Mutations in an antibody Fv designed against the sorting nexin-30 PX domain

An aspartate in an acidic loop was the most distinctive residue of the site on the target, the PX domain of zebrafish sorting nexin-30. All structures and binding outcomes described here were computed, not measured.

Target sequence: RDLFVTVDDPKKHVSTMETYITYRVCTKTTRTEFDLPEYSVRRRYQDFDWLRIKLEDSQPTHLIPPLPEKFVMKGVVDRFSEEFVETRRKALDKFLKRVADHPVLSFNEHFNAFLSAKDLNK

Starting Fv: VH: EVQLVESGAEVKKPGSSVKVSCKASGGSFDDYRISWVRQAPGQGLEWMGRINPSQGATRYAQKFQGRVTITADESTSTAYMELSSLRSEDTAVYYCARSDALGFLGKFDYWGQGTTVTVSS VL: QSALTQPASVSGSLGQSVTISCTGTSSDIGVYLGVSWYQQHPGKAPNLMIYDTNRASGVSNRFSGSKSGNTASLTISGLQAEDEADYYCSSLNTKTGEVFGGGTKLTVL

Co-folded model of the target and the binder:
């Protein structure tokens, strides 16, 4: 196995404009498409959704692992509770591990950028 | 506009070393990898190695491991390739080439003009 | 020492099409990794033409790239005299790093 990923350490970020959760995404790899053997970046839910969309667009003949739902419903779910955040972290971790284990998707350039880039806006 | 400008031609004796520079302009040096590719007279392209300047991370082709050193100076946006223990078969044109630091590797979208290194007695 | 195999030469007549192949292992090309193609005229630096199946900026739509299994192909349609050049493929080998094919000399008849 030459690519390992984990999603841990959820952190709440509060600003005057928004409140959101980031997760630490850690990578260990021996693959040459990466410059370093290890990476640690922080990502939020919308970054995972960005990756899912990019994988669907670039690999239309492959089944993309599902993400947990965003839960944008009429105040039914407290998306900042410890229970919600931990449930989502587990699902995001499972999503990334399934991509990392995939014989085609794990080589996708957007997945590389998701794991290694400091800023995905480029 | 992105531009890579290499140092001038060199004539070297066997056993010596050569250091070629590659100055990048027209973009953030942190966003790119710089590779070195050589071409002996009448021969094909041969990848020697690369650097990611923002991370200082290098990778060398096995053939050149131990003889090549690739460095970068972010303050001057300049990459360097030094090849030691020169032999006549090292006579070639040496190119620097840029690729994105993220995403698709092997996409060398900008190339230097090439530096001719001649190794002769 | 090339890890990617290209024919040494190909030829075609003006206005016709020609295809140049680039074959590697699953560690080089495969269905997951793309191949880039470069055109090099005598005395000049290589020019990026194709990355994976996309044309680089400013490249004529007469140039197209495709891949199947461990083989990538560059197709040049409507051959013109200026297409006469050397063509190289390149890819990433996920274990050893970046590699170039041996090059193909295109002659336009």
């Amino acid at each position: 196995r030459d690519l390992f990923v984990t999603v841990d350490d959820p952190k709440k970020h509060v600003s005057t404009m928004e409140t959101y959760i980031t997760y630490r995404v850690c990578t260990k790899t021996t693959r040459t498409e990466f410059d370093l053997p290890e990476y640690s970046v922080r990502r939020r839910y919308q970054d995972f959704d960005w990756l899912r969309i990019k994988l669907e667009d670039s690999q239309p003949t492959h089944l993309i692992p599902p993400l947990p739902e965003k839960f944008v419903m009429k105040g039914v779910v407290d998306r900042f509770s410890e229970e919600f955040v931990e449930t989502r972290r587990k699902a995001l971790d499972k999503f990334l591990k399934r991509v990392a284990d995939h014989p085609v998707l794990s080589f996708n350039e957007h997945f590389n950028a998701f794991l290694s880039a400091k800023d995905l806006n480029k | 506009e992105v531009q890579l400008v290499e140092s001038g031609a060199e004539v070297k004796k066997p056993g010596s070393s050569v250091k070629v520079s590659c100055k990048a302009s027209g973009g953030s040096f942190d966003d790119y990898r710089i590779s070195w590719v050589r071409q002996a007279p009448g021969q094909g392209l041969e990848w020697m190695g690369r650097i990611n300047p923002s991370q200082g991370a290098t990778r060398y082709a096995q053939k050149f491991q131990g003889r090549v050193t690739i460095t970068a100076d972010e303050s001057t946006s300049t990459a360097y390739m030094e090849l030691s223990s020169l032999r006549s078969e090292d006579t070639a044109v040496y190119y620097c080439a840029r690729s994105d630091a993220l995403g698709f590797l092997g996409k060398f979208d900008y190339w230097g003009q090439g530096t001719t290194v001649t190794v002769s007695s | 020492q090339s890890a990617l195999t290209q024919p040494a030469s190909v030829s075609g007549s003006l206005g016709q099409s020609v295809t140049i192949s680039c074959t590697g292992t699953s560690s080089d090309i495969g269905v997951y990794l793309g191949v880039s193609w470069y055109q090099q005229h005598p005395g000049k630096a290589p020019n990026l033409m194709i990355y994976d199946t996309n044309r680089a900026s400013g490249v004529s739509n007469r140039f197209s790239g495709s891949k199947s299994g461990n083989t990538a192909s560059l197709t040049i349609s409507g051959l013109q005299a200026e297409d006469e050049a050397d063509y190289y493929c390149s890819s990433l080998n996920t274990k050893t790093g970046e590699v170039f094919g041996g090059g193909t000399k295109l002659t336009v008849l």

HC and LC mark the binder's heavy and light chains, each numbered sequentially; residues without a prefix are the target's. Initially the aspartate, D35, formed salt bridges with HC R33 and HC R50 and a hydrogen bond with HC N52. CDR-L3 held T32 and E33 in the same loop, while CDR-L1 and CDR-H3 reached the helical surface around F107 and E109. Each step was compared with the best design so far, the incumbent.

For HC S28->T/LC N93->H in step 1, the predicted binding outcome was a wash, and the starting design remained the incumbent. HC 28 made no lasting target contact in either form. LC 93 bonded to T32 through its backbone, which histidine supplied just as asparagine had.

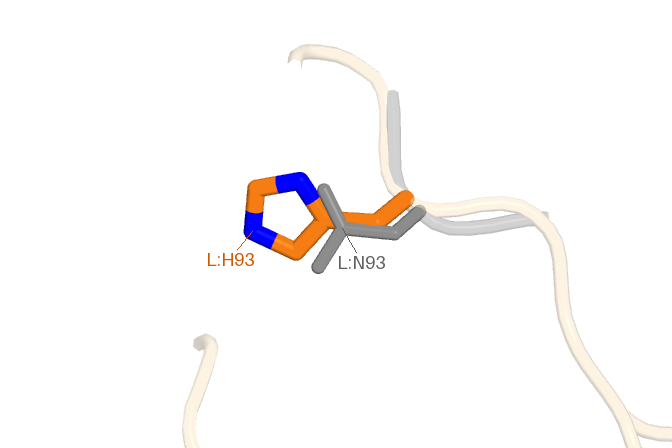
LC N93->H, with no target residue near enough to draw; close-ups show old side chains in gray, new ones in orange and target residues in blue. Dashes in these pictures mark polar contacts in a single prediction; the text counts only contacts that most of the models share.

With LC V31->A in step 2, modelled binding appeared enhanced, and the variant became the incumbent. Neither residue at this CDR-L1 position touched the target consistently at this stage, so the contacts did not explain the gain.

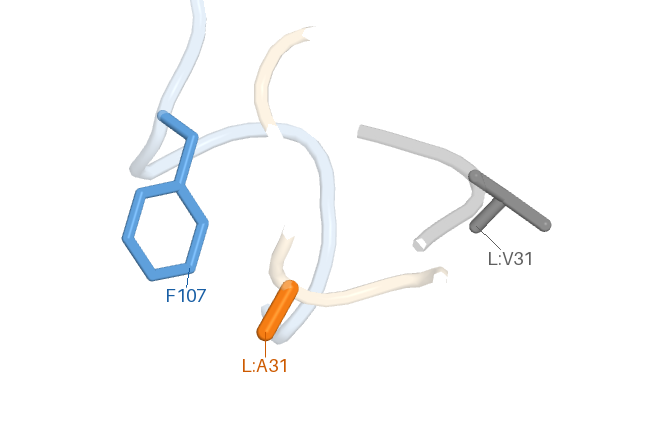
LC V31->A near F107, with the old binder overlaid on the new pose.

The HC N52->H/LC L33->V variant of step 3 was expected to bind more weakly and was dropped. Histidine still lay against D35 but lacked the asparagine's hydrogen bond, while valine preserved the leucine's contact with F107. The missing bond was a plausible cause, although the mutations were not separated.

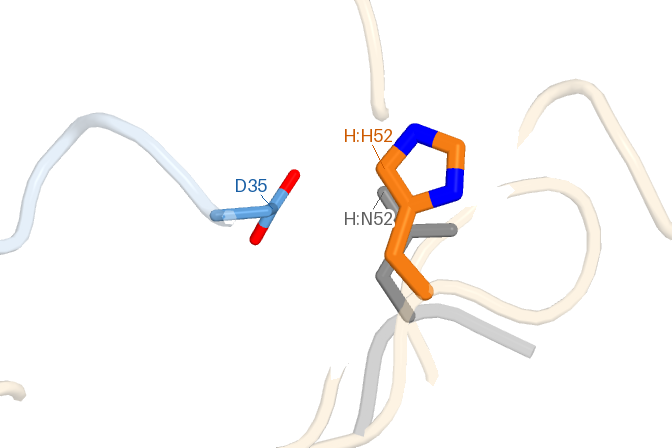
HC N52->H beside D35.

In step 4, the computed outcome for HC L102->G was neutral, and leucine stayed. This CDR-H3 side chain had only grazed N112, S116 and A117, which may be why glycine could give up those contacts without evident cost.

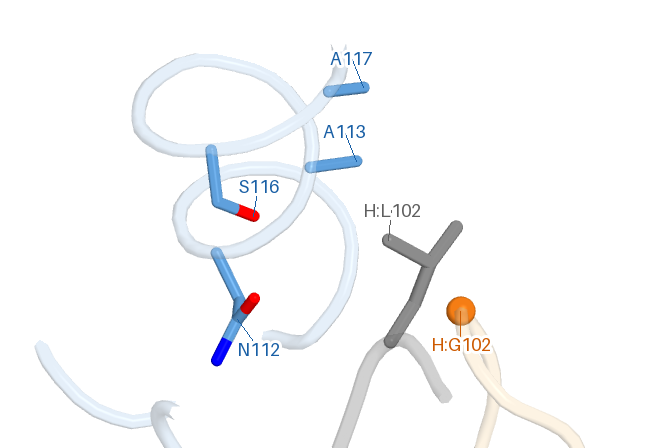
HC L102->G with N112, A113, S116 and A117.

In the presence of HC A57->F in step 5, predicted binding was diminished, so alanine was retained. The small CDR-H2 residue had rested on D35; phenylalanine extended to L36 and P37 as well. Wider contact did not help, perhaps because a bulky ring fitted poorly beside the polar network around D35.

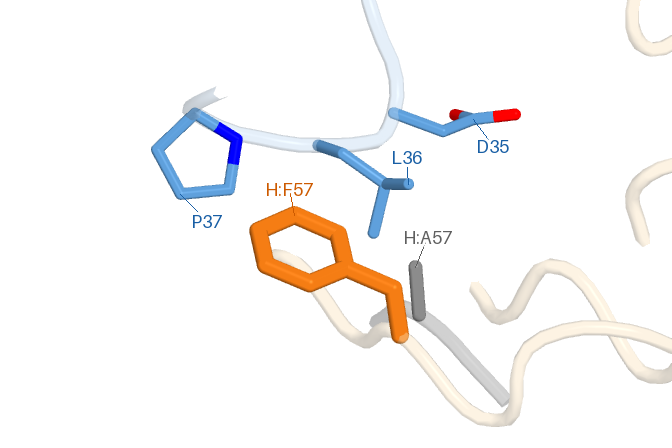
HC A57->F with D35, L36 and P37.

Step 6 gave HC Q55->E, which was expected to bind on par with the incumbent and was not adopted. Glutamate lay against L36 as the similarly shaped glutamine had, suggesting that charge mattered little at this CDR-H2 position.

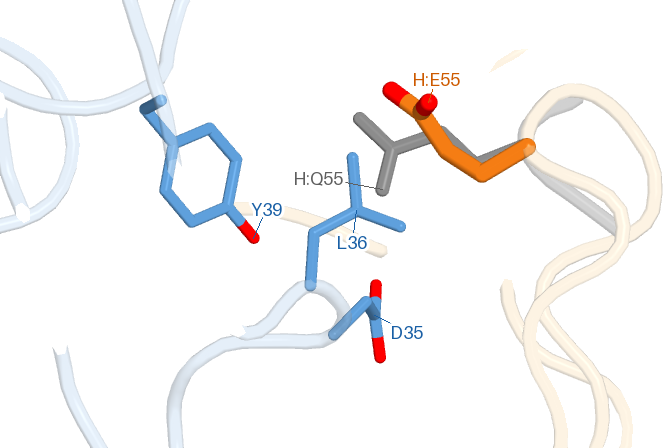
HC Q55->E with D35, L36 and Y39.

For HC Q55->L/LC Y32->G in step 7, the predicted outcome was a gain, and both mutations were carried forward. Leucine kept the L36 contact and added one with D35. The CDR-L1 tyrosine, initially against V104 and F107, had no stable contact in the incumbent, and glycine just brushed F107. Either added packing or removal of an idle ring could have helped, despite the loss of a hydrogen bond from HC R59 to the F34 backbone.

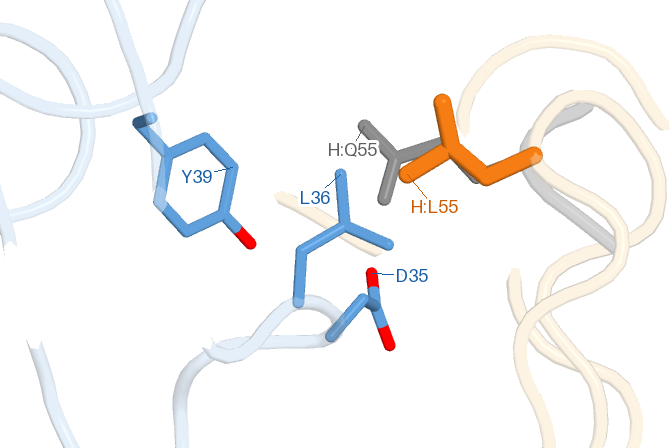
HC Q55->L with D35, L36 and Y39.

With LC L92->N/LC K95->L in step 8, modelled binding appeared slightly diminished, and the pair was set aside. Asparagine maintained packing with T32 and E33 and added hydrogen bonds to both, while LC 95 remained at the fringe of T32. The new bonds may not have repaid the cost of withdrawing an amide from water.

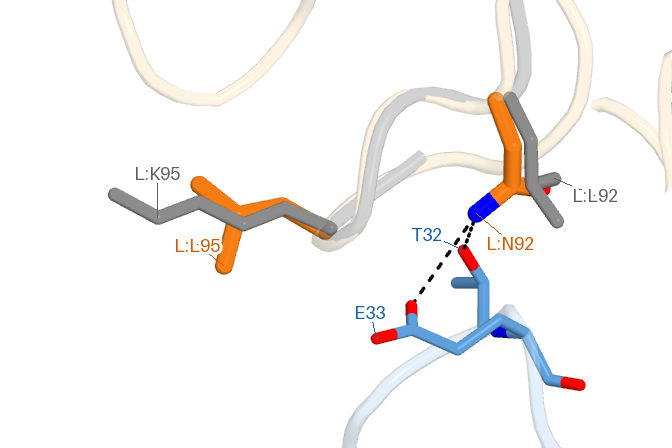
LC L92->N/LC K95->L with T32 and E33.

The HC F104->G variant of step 9 was predicted to bind about as well as the incumbent, which stood. A marginal contact with E109 gave way to an equally marginal one with E33, implying that this CDR-H3 ring contributed little.

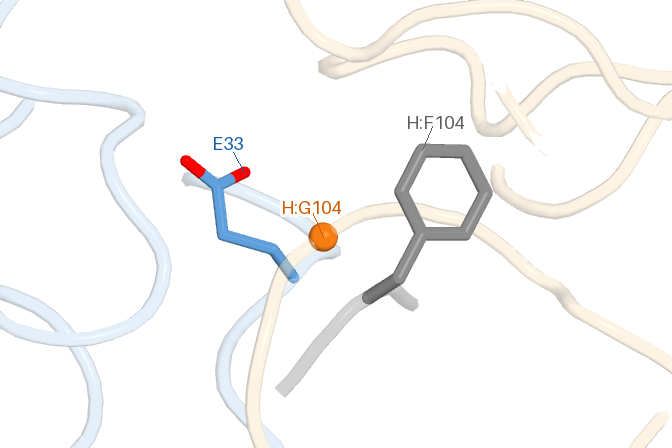
HC F104->G near E33, with the old binder overlaid on the new pose.

In step 10, the computed outcome for HC G103->Y/LC L33->S was a slight gain, and both mutations entered the incumbent. Where glycine had scarcely reached E109, tyrosine lay across E109, H110 and A113. Serine traded the leucine's nonpolar contact with F107 for a hydrogen bond to E109, and LC T94 gained one to E33. Covering the helix and offering its glutamate a hydroxyl were both plausible contributions.

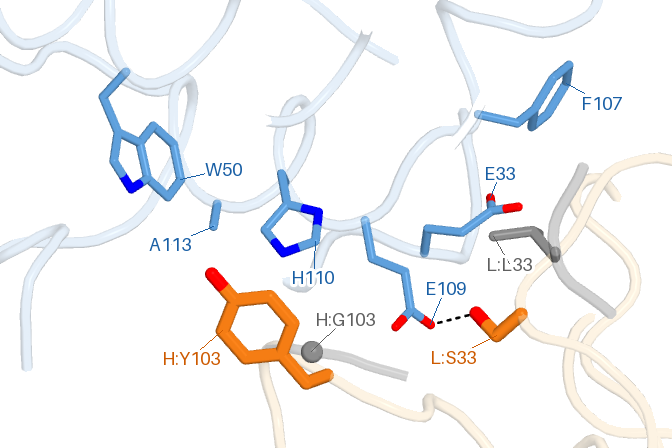
HC G103->Y/LC L33->S with E33, W50, F107, E109, H110 and A113.

In the presence of HC N52->W/LC L92->N in step 11, predicted binding fell, and neither was kept. Tryptophan touched D35 without hydrogen bonding to it, and HC R33 and HC R50 lost their bonds to the backbone of E33 and F34, respectively. LC N92 again bonded to T32 and E33 but no longer packed against T32. Bulk at HC 52 probably disturbed the hold on the loop, though the LC mutation may have shared the cost.

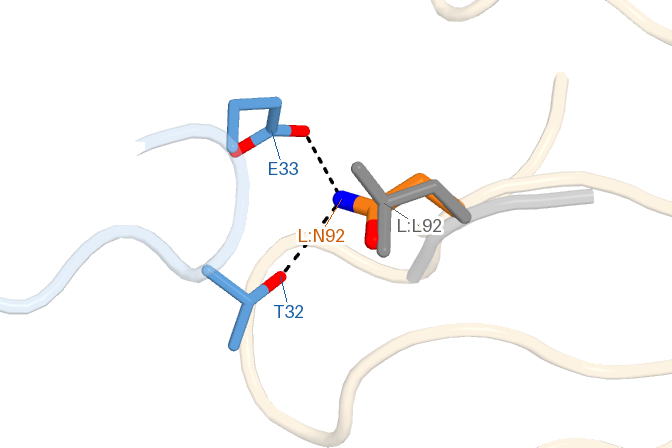
LC L92->N with T32 and E33.

The HC L102->I/HC L105->K variant of step 12 was expected to match the incumbent and did not replace it. Isoleucine only skimmed A113 and A117, where leucine had rested on A117. Lysine lay against E109, giving up the E33 contact and the backbone hydrogen bond to E109. No salt bridge appeared, which may explain why the complementary charge brought no benefit.

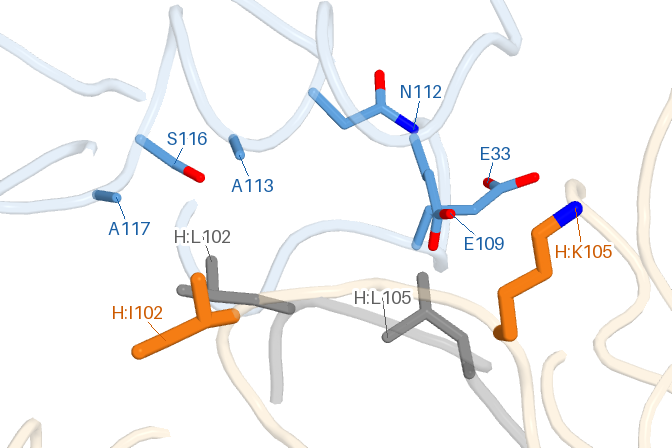
HC L102->I/HC L105->K with E33, E109, N112, A113, S116 and A117.

For HC Y103->E in step 13, the predicted outcome was a slight loss, and tyrosine stayed. Glutamate relinquished H110 and A113 and placed its negative charge close to E109. Reduced coverage of the helix and charge repulsion were both likely factors.

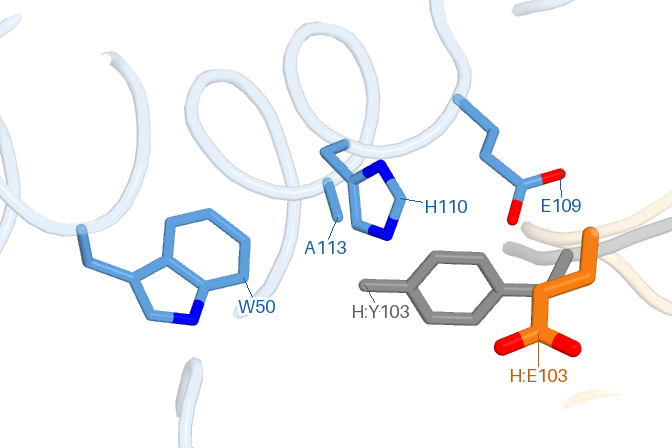
HC Y103->E with W50, E109, H110 and A113.

With HC F108->L in step 14, modelled binding appeared unaffected, leaving the incumbent in place. Neither side chain engaged the target steadily, consistent with a CDR-H3 position outside the interface.

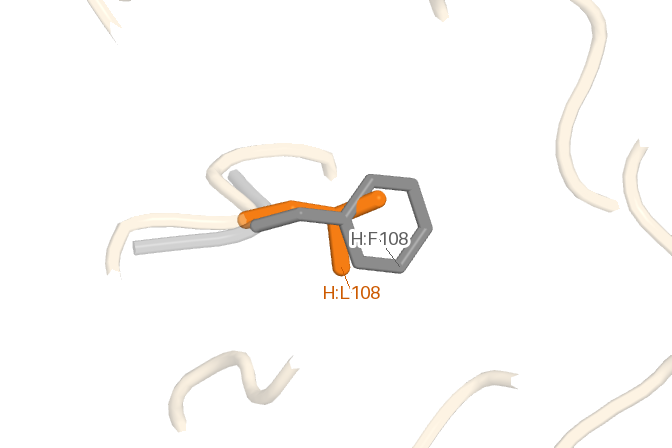
HC F108->L, with no target residue near enough to draw.

Step 15 gave LC N93->L/LC K95->W, which was expected to bind more weakly and was discarded. LC 93 kept its backbone bond to T32, and tryptophan reached D2 and T30, whereas lysine had only brushed T32. However, T32 lost its packing with LC L92 and its backbone-to-backbone hydrogen bond with LC T94. Accommodating the large ring may have pulled CDR-L3 out of alignment.

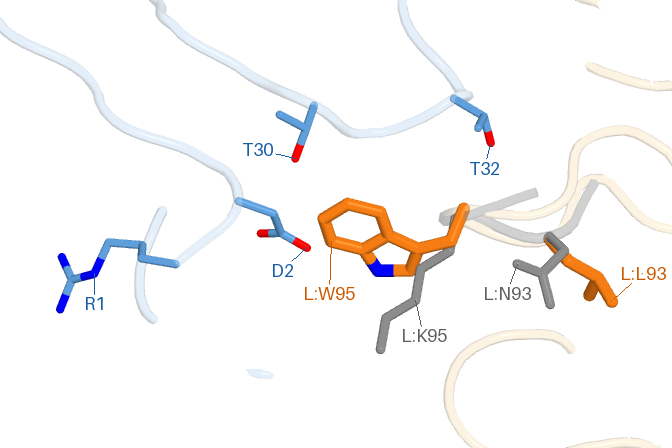
LC N93->L/LC K95->W with R1, D2, T30 and T32.

In step 16, the computed outcome for the reversion HC L55->Q was a wash, and leucine was retained. Glutamine kept the L36 contact and lost that with D35. This suggested that the gain in step 7 owed more to LC Y32->G, although the surrounding design had since changed.

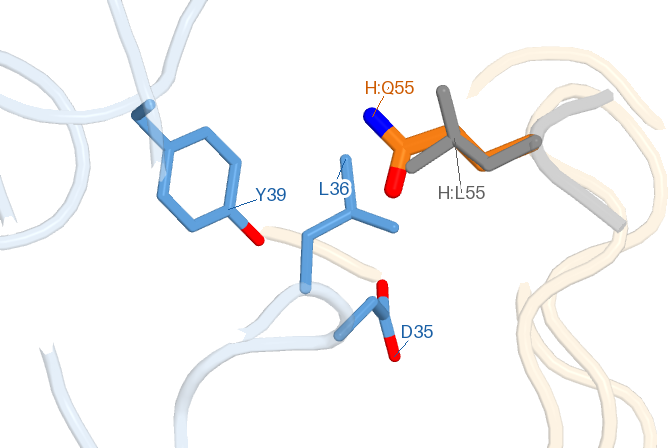
HC L55->Q with D35, L36 and Y39.

In the presence of HC L105->H in step 17, predicted binding was essentially unchanged, and the incumbent stood. Histidine stayed against E33 and added N112, but lacked the backbone hydrogen bond to E109. As with lysine, the position seemed to tolerate an exchange of contacts.

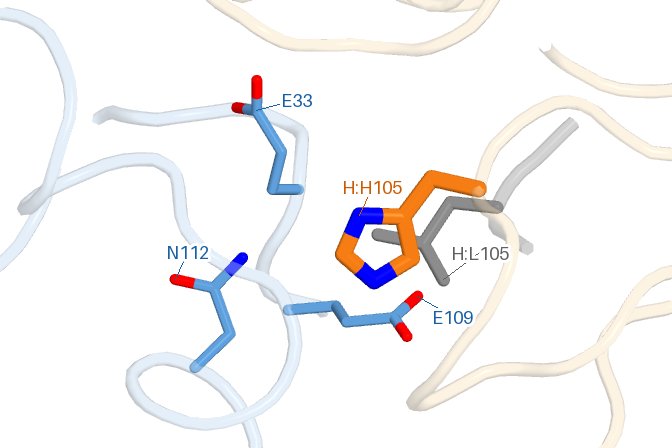
HC L105->H with E33, E109 and N112.

The HC R59->L variant of step 18 was expected to bind on par with the incumbent and was not taken up. Leucine rested on T32 as arginine had, so this CDR-H2 contact apparently did not require a positive charge.

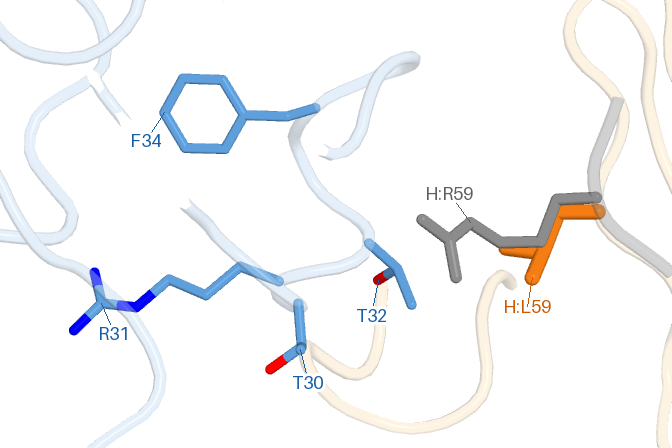
HC R59->L with T30, R31, T32 and F34.

The best design overall came from step 10 and carried HC Q55->L/HC G103->Y/LC V31->A/LC Y32->G/LC L33->S. It was predicted to bind far better than the starting Fv, and its interface was modelled with confidence.

Final Fv: VH: EVQLVESGAEVKKPGSSVKVSCKASGGSFDDYRISWVRQAPGQGLEWMGRINPSLGATRYAQKFQGRVTITADESTSTAYMELSSLRSEDTAVYYCARSDALYFLGKFDYWGQGTTVTVSS VL: QSALTQPASVSGSLGQSVTISCTGTSSDIGAGSGVSWYQQHPGKAPNLMIYDTNRASGVSNRFSGSKSGNTASLTISGLQAEDEADYYCSSLNTKTGEVFGGGTKLTVL

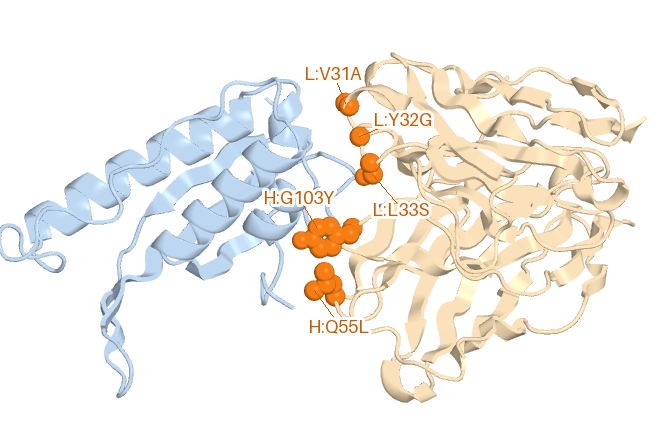
The final complex, with the target in pale blue, the binder in pale orange and side chains that differ from the start as orange spheres.

The predictions favored a binder that held the acidic loop and covered the adjacent helix. At the loop, this meant arginines at HC 33 and HC 50, neither of which was varied, and a compact hydrogen-bonding asparagine at HC 52, all directed at D35. Leucine at LC 92 and the backbone of LC 93 and LC 94 secured T32. At the helical surface, the predictions favored small CDR-L1 residues near F107 and, slightly and as a pair, tyrosine at HC 103 with a serine at LC 33 to bond E109. HC 55, HC 59, HC 102, HC 104 and HC 105 tolerated the substitutions tried. Disfavored were a bulky ring at HC 57 and, mildly, an acid at HC 103, along with paired mutations that put a ring at HC 52, asparagine at LC 92 or tryptophan at LC 95.